The binder covered a helical surface of EspC, an excreted virulence factor of the type VII ESX system from Thermomonosporaceae. This surface ran from a basic end, through a small hydrophobic patch, to an acidic end. Every structure and outcome below was computed, and nothing was measured.

Target: MGERIEFRPDGPHSDDYTTDLARAFAEAVRVLNHATMRAGLHYPSTVYDMTGNLATGTAGLGQLVSQIGAFLKREATAGNLADTSGTDPRLTVRDAALAIQDAECAAAALADALRDIQSAVSGLYVPDPDEPEKTSGETGKDGAW

Starting binder: SEEIKAKHRAEVAATEAALQRLWDEFAPGESEEHQEELRQMLQAMYEKMLEEAQARLARKLAVAELKEQQ

The predicted pose of the binder on its target:
Amino acid sequence: MGERIEFRPDGPHSDDYTTDLARAFAEAVRVLNHATMRAGLHYPSTVYDMTGNLATGTAGLGQLVSQIGAFLKREATAGNLADTSGTDPRLTVRDAALAIQDAECAAAALADALRDIQSAVSGLYVPDPDEPEKTSGETGKDGAW
Amino acid sequence: SEEIKAKHRAEVAATEAALQRLWDEFAPGESEEHQEELRQMLQAMYEKMLEEAQARLARKLAVAELKEQQ
Repeated sequence: MGERIEFRPDGPHSDDYTTDLARAFAEAVRVLNHATMRAGLHYPSTVYDMTGNLATGTAGLGQLVSQIGAFLKREATAGNLADTSGTDPRLTVRDAALAIQDAECAAAALADALRDIQSAVSGLYVPDPDEPEKTSGETGKDGAW
Repeated sequence: SEEIKAKHRAEVAATEAALQRLWDEFAPGESEEHQEELRQMLQAMYEKMLEEAQARLARKLAVAELKEQQ
């Protein structure tokens, strides 16, 4: 139940909005895990649609982490950052940039694998019980199957 | 197939370019100690990324070969 978040592509935006949106992303995945245990998953077309949307979102994570990296680099270059550990913030941002490169590669690989799942299931369907055999009275039962 | 291999080559080239950009950005002006540390970190990342890319290539080629045999 809790509060709902509005998707506002044109804003207004803020650090609080960004934080809330990231939390909502994590919650959406958690709820998907529950929904797909039974009641939210009865047809392979749902798998096709879901894996397609997940692939799109995962591919977008690469751009997101790249933009985070650009922010960190820009602020470190401007001398606007300090590290509570006392470490030179440029070394901290360097280490973050390496982790971000790892994250970009991982996001691309995951998105590709999700598209492979989608492709693999693209021809699956639950047969329509009313259509299988119009000319077979019993199997047309029956045509349910 | 040739398309799968071409995508692999593009992935490797993009990885190499990205790591070169990290070196170009963070190595200048650093001590020899920090540059050596960065070099070792980038080399380890490169080896890991190549290994993972090769594993993905092998899987995609195996699937494609099975489909061609059918």

The 70-residue binder began with two helices against this surface. Its E25 and E37 paired with the target's K73 and R94, its leucines and methionines gathered around L98 and Q101, and its K60 reached D112 and D116. Throughout, residues numbered above 70 belong to the target and the rest to the binder. The baseline means the best design so far.

## Trial 1

F to Y at position 26 and H to N at position 34 together raised predicted affinity. On the first helix, Y26 kept the ring against the target's R94 and A97 but left K73 and V93. On the second, N34 still touched L91 and added a backbone hydrogen bond with R94. That bond may have helped, though neither mutation was tested alone. Both entered the baseline.

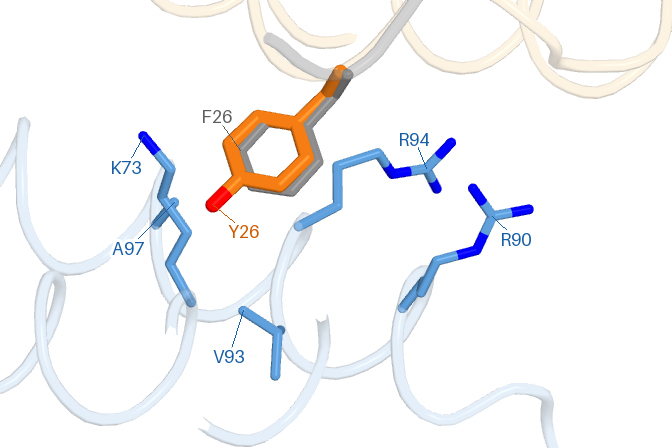
F to Y at position 26 near K73, R94 and A97, with the old side chain gray, the new one orange and target residues blue. Only one of the repeated predictions is pictured each time, with dashes for its possible hydrogen bonds; the discussion ignores those that don't recur across predictions.

## Trial 2

N to K at position 34 and M to R at position 45 were predicted to weaken binding. K34 lost the hydrogen bond with the target's R94, and may have been unwelcome beside another positive charge. R45 gained a salt bridge to D102 but left Q101, while L22 slipped off L98. The baseline stayed.

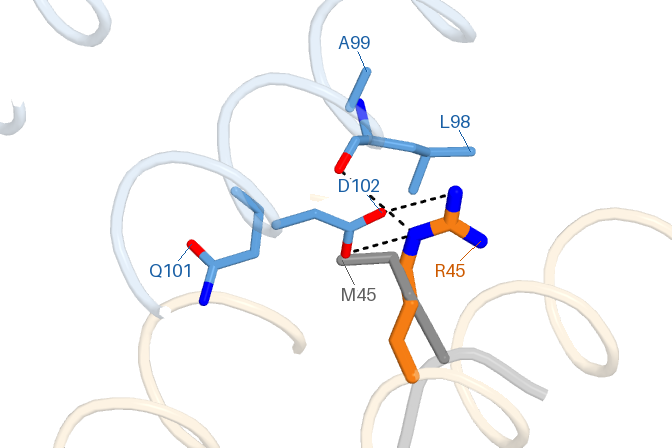
M to R at position 45, with the target's L98, Q101 and D102.

## Trial 3

With E to W at position 25 and M to Q at position 41, predicted affinity fell. W25 still lay against the target's K73 but had no charge to form the salt bridge. Q41 put a polar amide against L98, probably a poorer partner than methionine, and L22 lost A97 and L98. Neither mutation was kept.

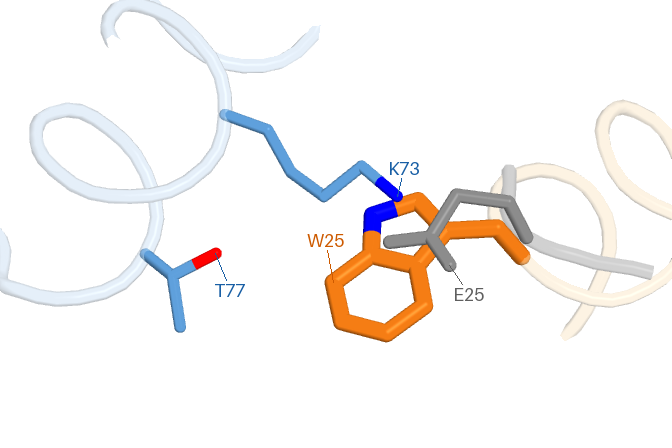
E to W at position 25, with the target's K73 and T77.

## Trial 4

N to R at position 34 and L to M at position 38 gave a predicted loss. R34 retained contact with the target's L91 but not the hydrogen bond with R94. M38 touched R94 but, unlike the branched leucine, no longer covered L98. Either loss could have contributed, and the baseline was unchanged.

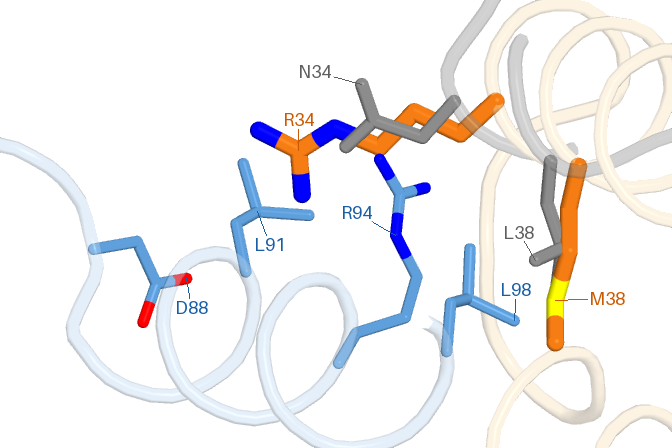
N to R at position 34 and L to M at position 38, near the target's L91, R94 and L98.

## Trial 5

E to Q at position 25, N to L at position 34, E to D at position 37 and L to I at position 42 were expected to reduce affinity. Q25 traded its salt bridge with the target's K73 for a backbone hydrogen bond. L34 only grazed R94, and I42 drew back from L98. D37 preserved the bridge to R94, so the other mutations seemed likelier causes. All were discarded.

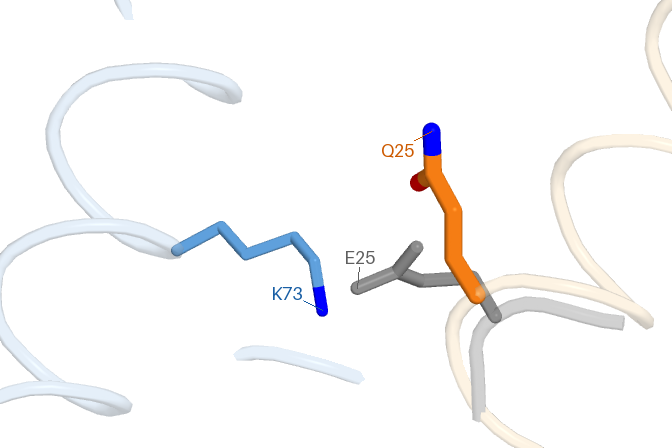
E to Q at position 25, with the target's K73.

## Trial 6

A variant with L to S at position 22, Y to W at position 26, M to F at position 49 and A to L at position 62 was expected to be a weaker binder. S22 exchanged leucine's cover of the target's A97, L98 and Q101 for a hydrogen bond to Q101. F49 lost methionine's contacts with Q101, D102 and C105, and L62 lay off the interface. W26 spread onto K73, R90 and V93, apparently without making up for the central losses. The baseline held.

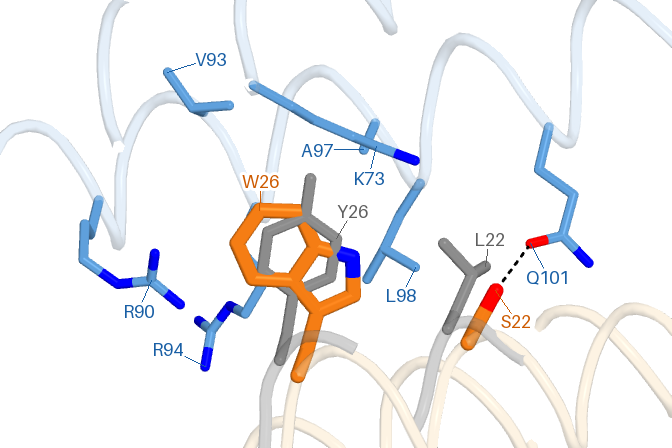
Y to W at position 26 and L to S at position 22, near the target's R94, A97, L98 and Q101.

## Trial 7

E to Q at position 30 and A to L at position 62 were predicted to strengthen binding. In the binder's loop, E30 had only brushed the target's R90 and L91, whereas Q30 hydrogen-bonded to R94. Y26 gained V93, although A18 left Q101 and L22 left L98. L62 made no steady contact, so any contribution was probably indirect. Both were carried forward.

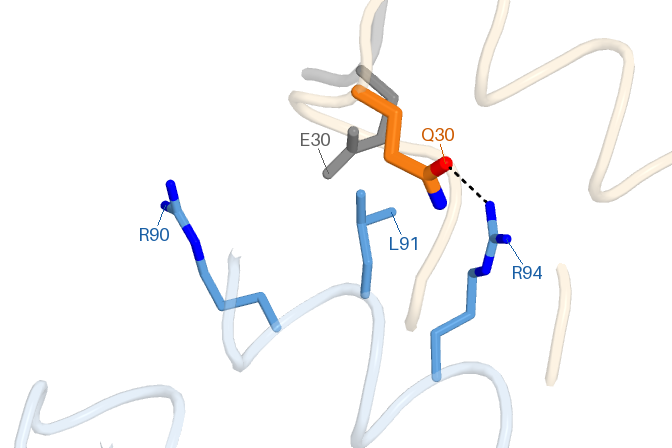
E to Q at position 30, with the target's R90, L91 and R94.

## Trial 8

After L to A at position 22 and N to D at position 34, predicted affinity fell sharply. D34 kept asparagine's contacts with the target's L91 and R94. The small A22, however, lost A97 and hardly reached Q101, which M45 and M49 also released. This suggested that leucine's bulk supported the center, though D34 could not be cleared. The pair was dropped.

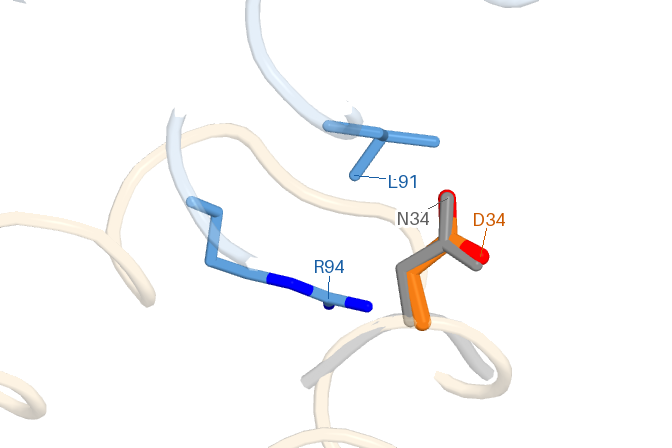
N to D at position 34, with the target's L91 and R94.

## Trial 9

E to Q at position 25, Q to E at position 30, E to K at position 37 and R to E at position 56 produced a large predicted loss. Q25 lost the salt bridge to the target's K73, and neither E30 nor K37 held R94. At the other end, E56 left A109, and the R59–D116 and K60–D112 bridges disappeared. The charge reversals plausibly set like against like at both ends. None was retained.

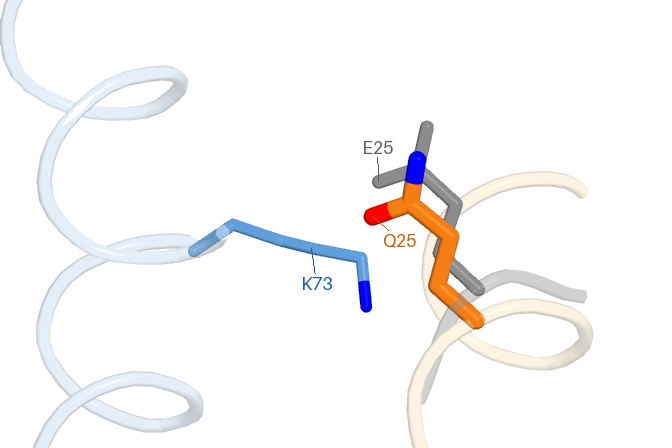
E to Q at position 25, beside the target's K73.

## Trial 10

Y to F at position 26 and R to Y at position 56 lowered predicted affinity. F26 touched the same target residues as tyrosine, but Q30 lost its bond to R94. Y56 swapped contact with A109 for a hydrogen bond to D116. K7 replaced K60 as the partner of D112, and E11 came close to that aspartate, possibly adding repulsion. The baseline stood.

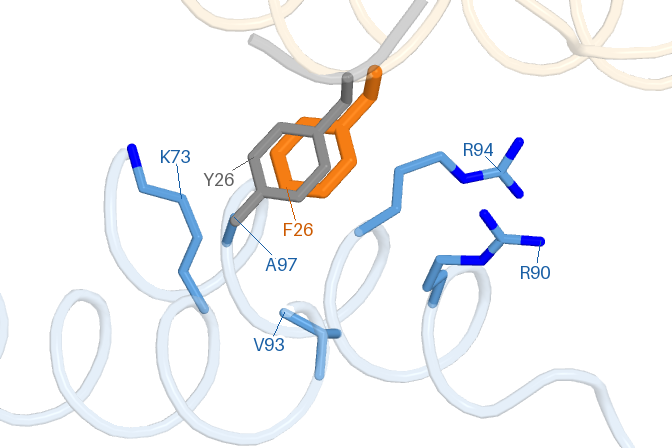
Y to F at position 26, with the target's V93, R94 and A97.

## Trial 11

L to I at position 19, Q to V at position 30, L to F at position 38 and M to L at position 45 were expected to reduce affinity greatly. I19 lost a faint contact with the target's Q101, V30 could not hydrogen-bond to R94, and the shorter L45 left L98. F38 kept leucine's partners, R94 and L98. These changes did not clearly explain so large a drop. The variant was set aside.

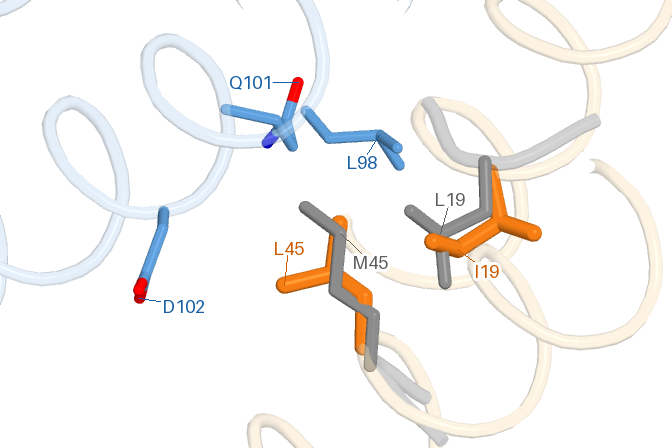
M to L at position 45 and L to I at position 19, near the target's L98, Q101 and D102.

## Trial 12

T to N at position 15, E to D at position 25, Q to S at position 30 and M to L at position 41 brought a predicted gain. N15 just reached the target's C105. D25 kept the salt bridge to K73 while also nestling against it, and L41 stayed on L98. Snugger fits may have helped, but the contacts explained little: S30 gave up R94, N34 left L91 and L42 loosened from L98. All four joined the baseline.

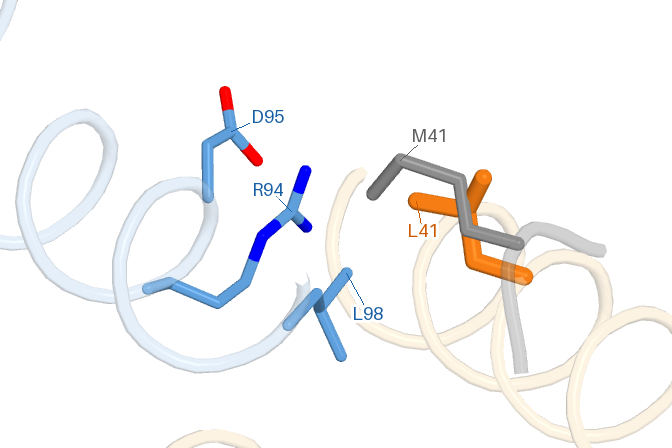
M to L at position 41, with the target's R94, D95 and L98.

## Trial 13

L to F at position 22 and L to N at position 38 were predicted to weaken binding substantially. F22 shifted from the target's A97 and Q101 to R94 and L98. N38 hydrogen-bonded to R94 but left L98, and N34 lost its own bond to R94. A polar contact seemed a poor replacement for hydrophobic cover here. Both leucines remained.

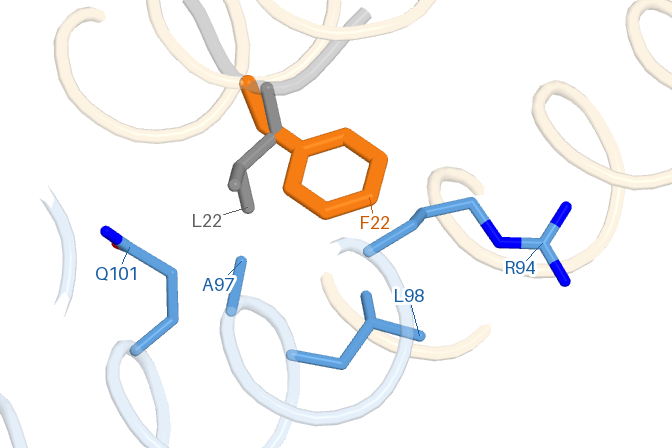
L to F at position 22, with the target's R94, A97, L98 and Q101.

## Trial 14

With Y to H at position 26, L to H at position 38, K to Q at position 48 and R to K at position 59, the design was expected to be a far weaker binder. It could not be placed reliably on the target, so its contacts were unknown. Y26 and L38 had both lain against R94, R59 had paired with D116, and K48 had lacked a steady partner. Polar histidines may have disrupted the packing around R94. The baseline was kept.

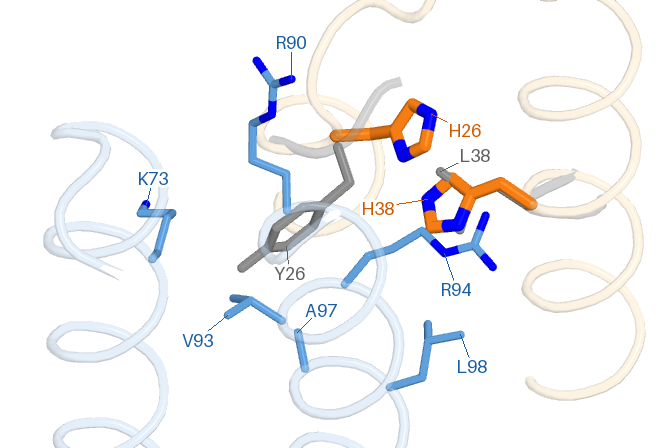
Y to H at position 26 and L to H at position 38 near the target's R94 and L98, with the variant laid onto the earlier design's pose.

## Trial 15

Y to W at position 26 and V to M at position 63 left predicted affinity essentially unchanged. The larger ring kept the target's K73, V93 and R94, and exchanged A97 for R90. L22 regained L98 and N34 regained L91, while position 63 stayed off the interface. Tryptophan appeared to be tolerated, but neither mutation was adopted.

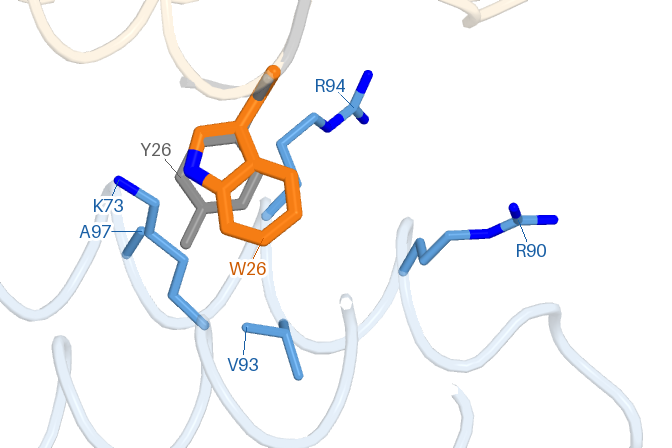
Y to W at position 26, with the target's K73, R90, V93, R94 and A97.

## Trial 16

L to S at position 42 and R to Q at position 59 made predicted affinity fall steeply. Neutral Q59 lost the salt bridge to the target's D116. Serine, like leucine, only skimmed L98, yet L38 and M45 both came off that residue, despite small gains elsewhere. L42 may therefore have braced its neighbors, although the two effects could not be separated. Both were rejected.

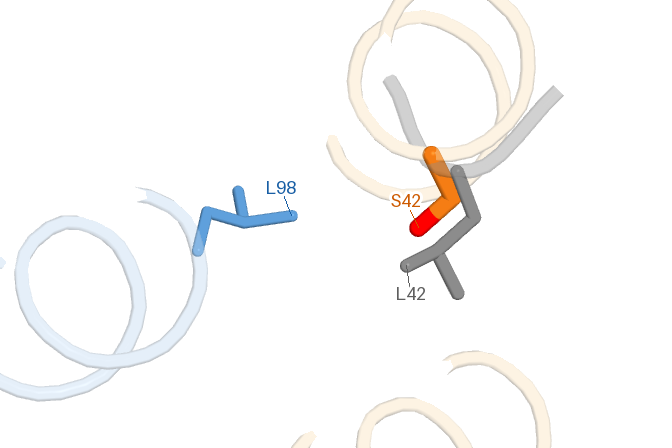
L to S at position 42, with the target's L98.

## What the predictions favored

The best design came from trial 12. It had a confidently modelled interface and was expected to be a much stronger binder than the start, differing by N15, D25, Y26, S30, N34, L41 and L62.

Final binder: SEEIKAKHRAEVAANEAALQRLWDDYAPGSSEENQEELRQLLQAMYEKMLEEAQARLARKLLVAELKEQQ

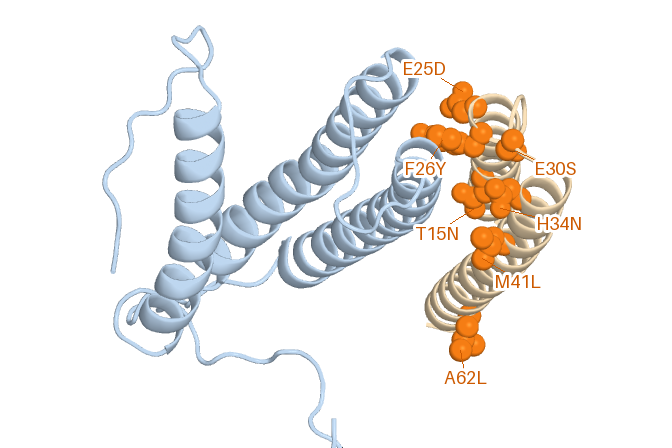
The final complex, with the target pale blue, the binder pale orange and side chains that differ from the start as orange spheres.

Because mutations always came in groups, each preference was an inference. At the center, the predictions favored aliphatic side chains around the target's A97, L98, Q101 and C105: leucine at binder positions 22, 38 and 41, methionine at 45 and 49, and a supporting leucine at 42. At the basic end, they favored acids at 25 and 37 for K73 and R94, tyrosine or tryptophan at 26 against V93 and R94, and asparagine at 34 for its hydrogen bond. At the acidic end, they favored positive residues at 59 and 60, facing D112 and D116.

They disfavored removing or reversing those charges, placing a basic residue at 34, and shrinking the central leucines or replacing them with polar residues, even when that added a hydrogen bond.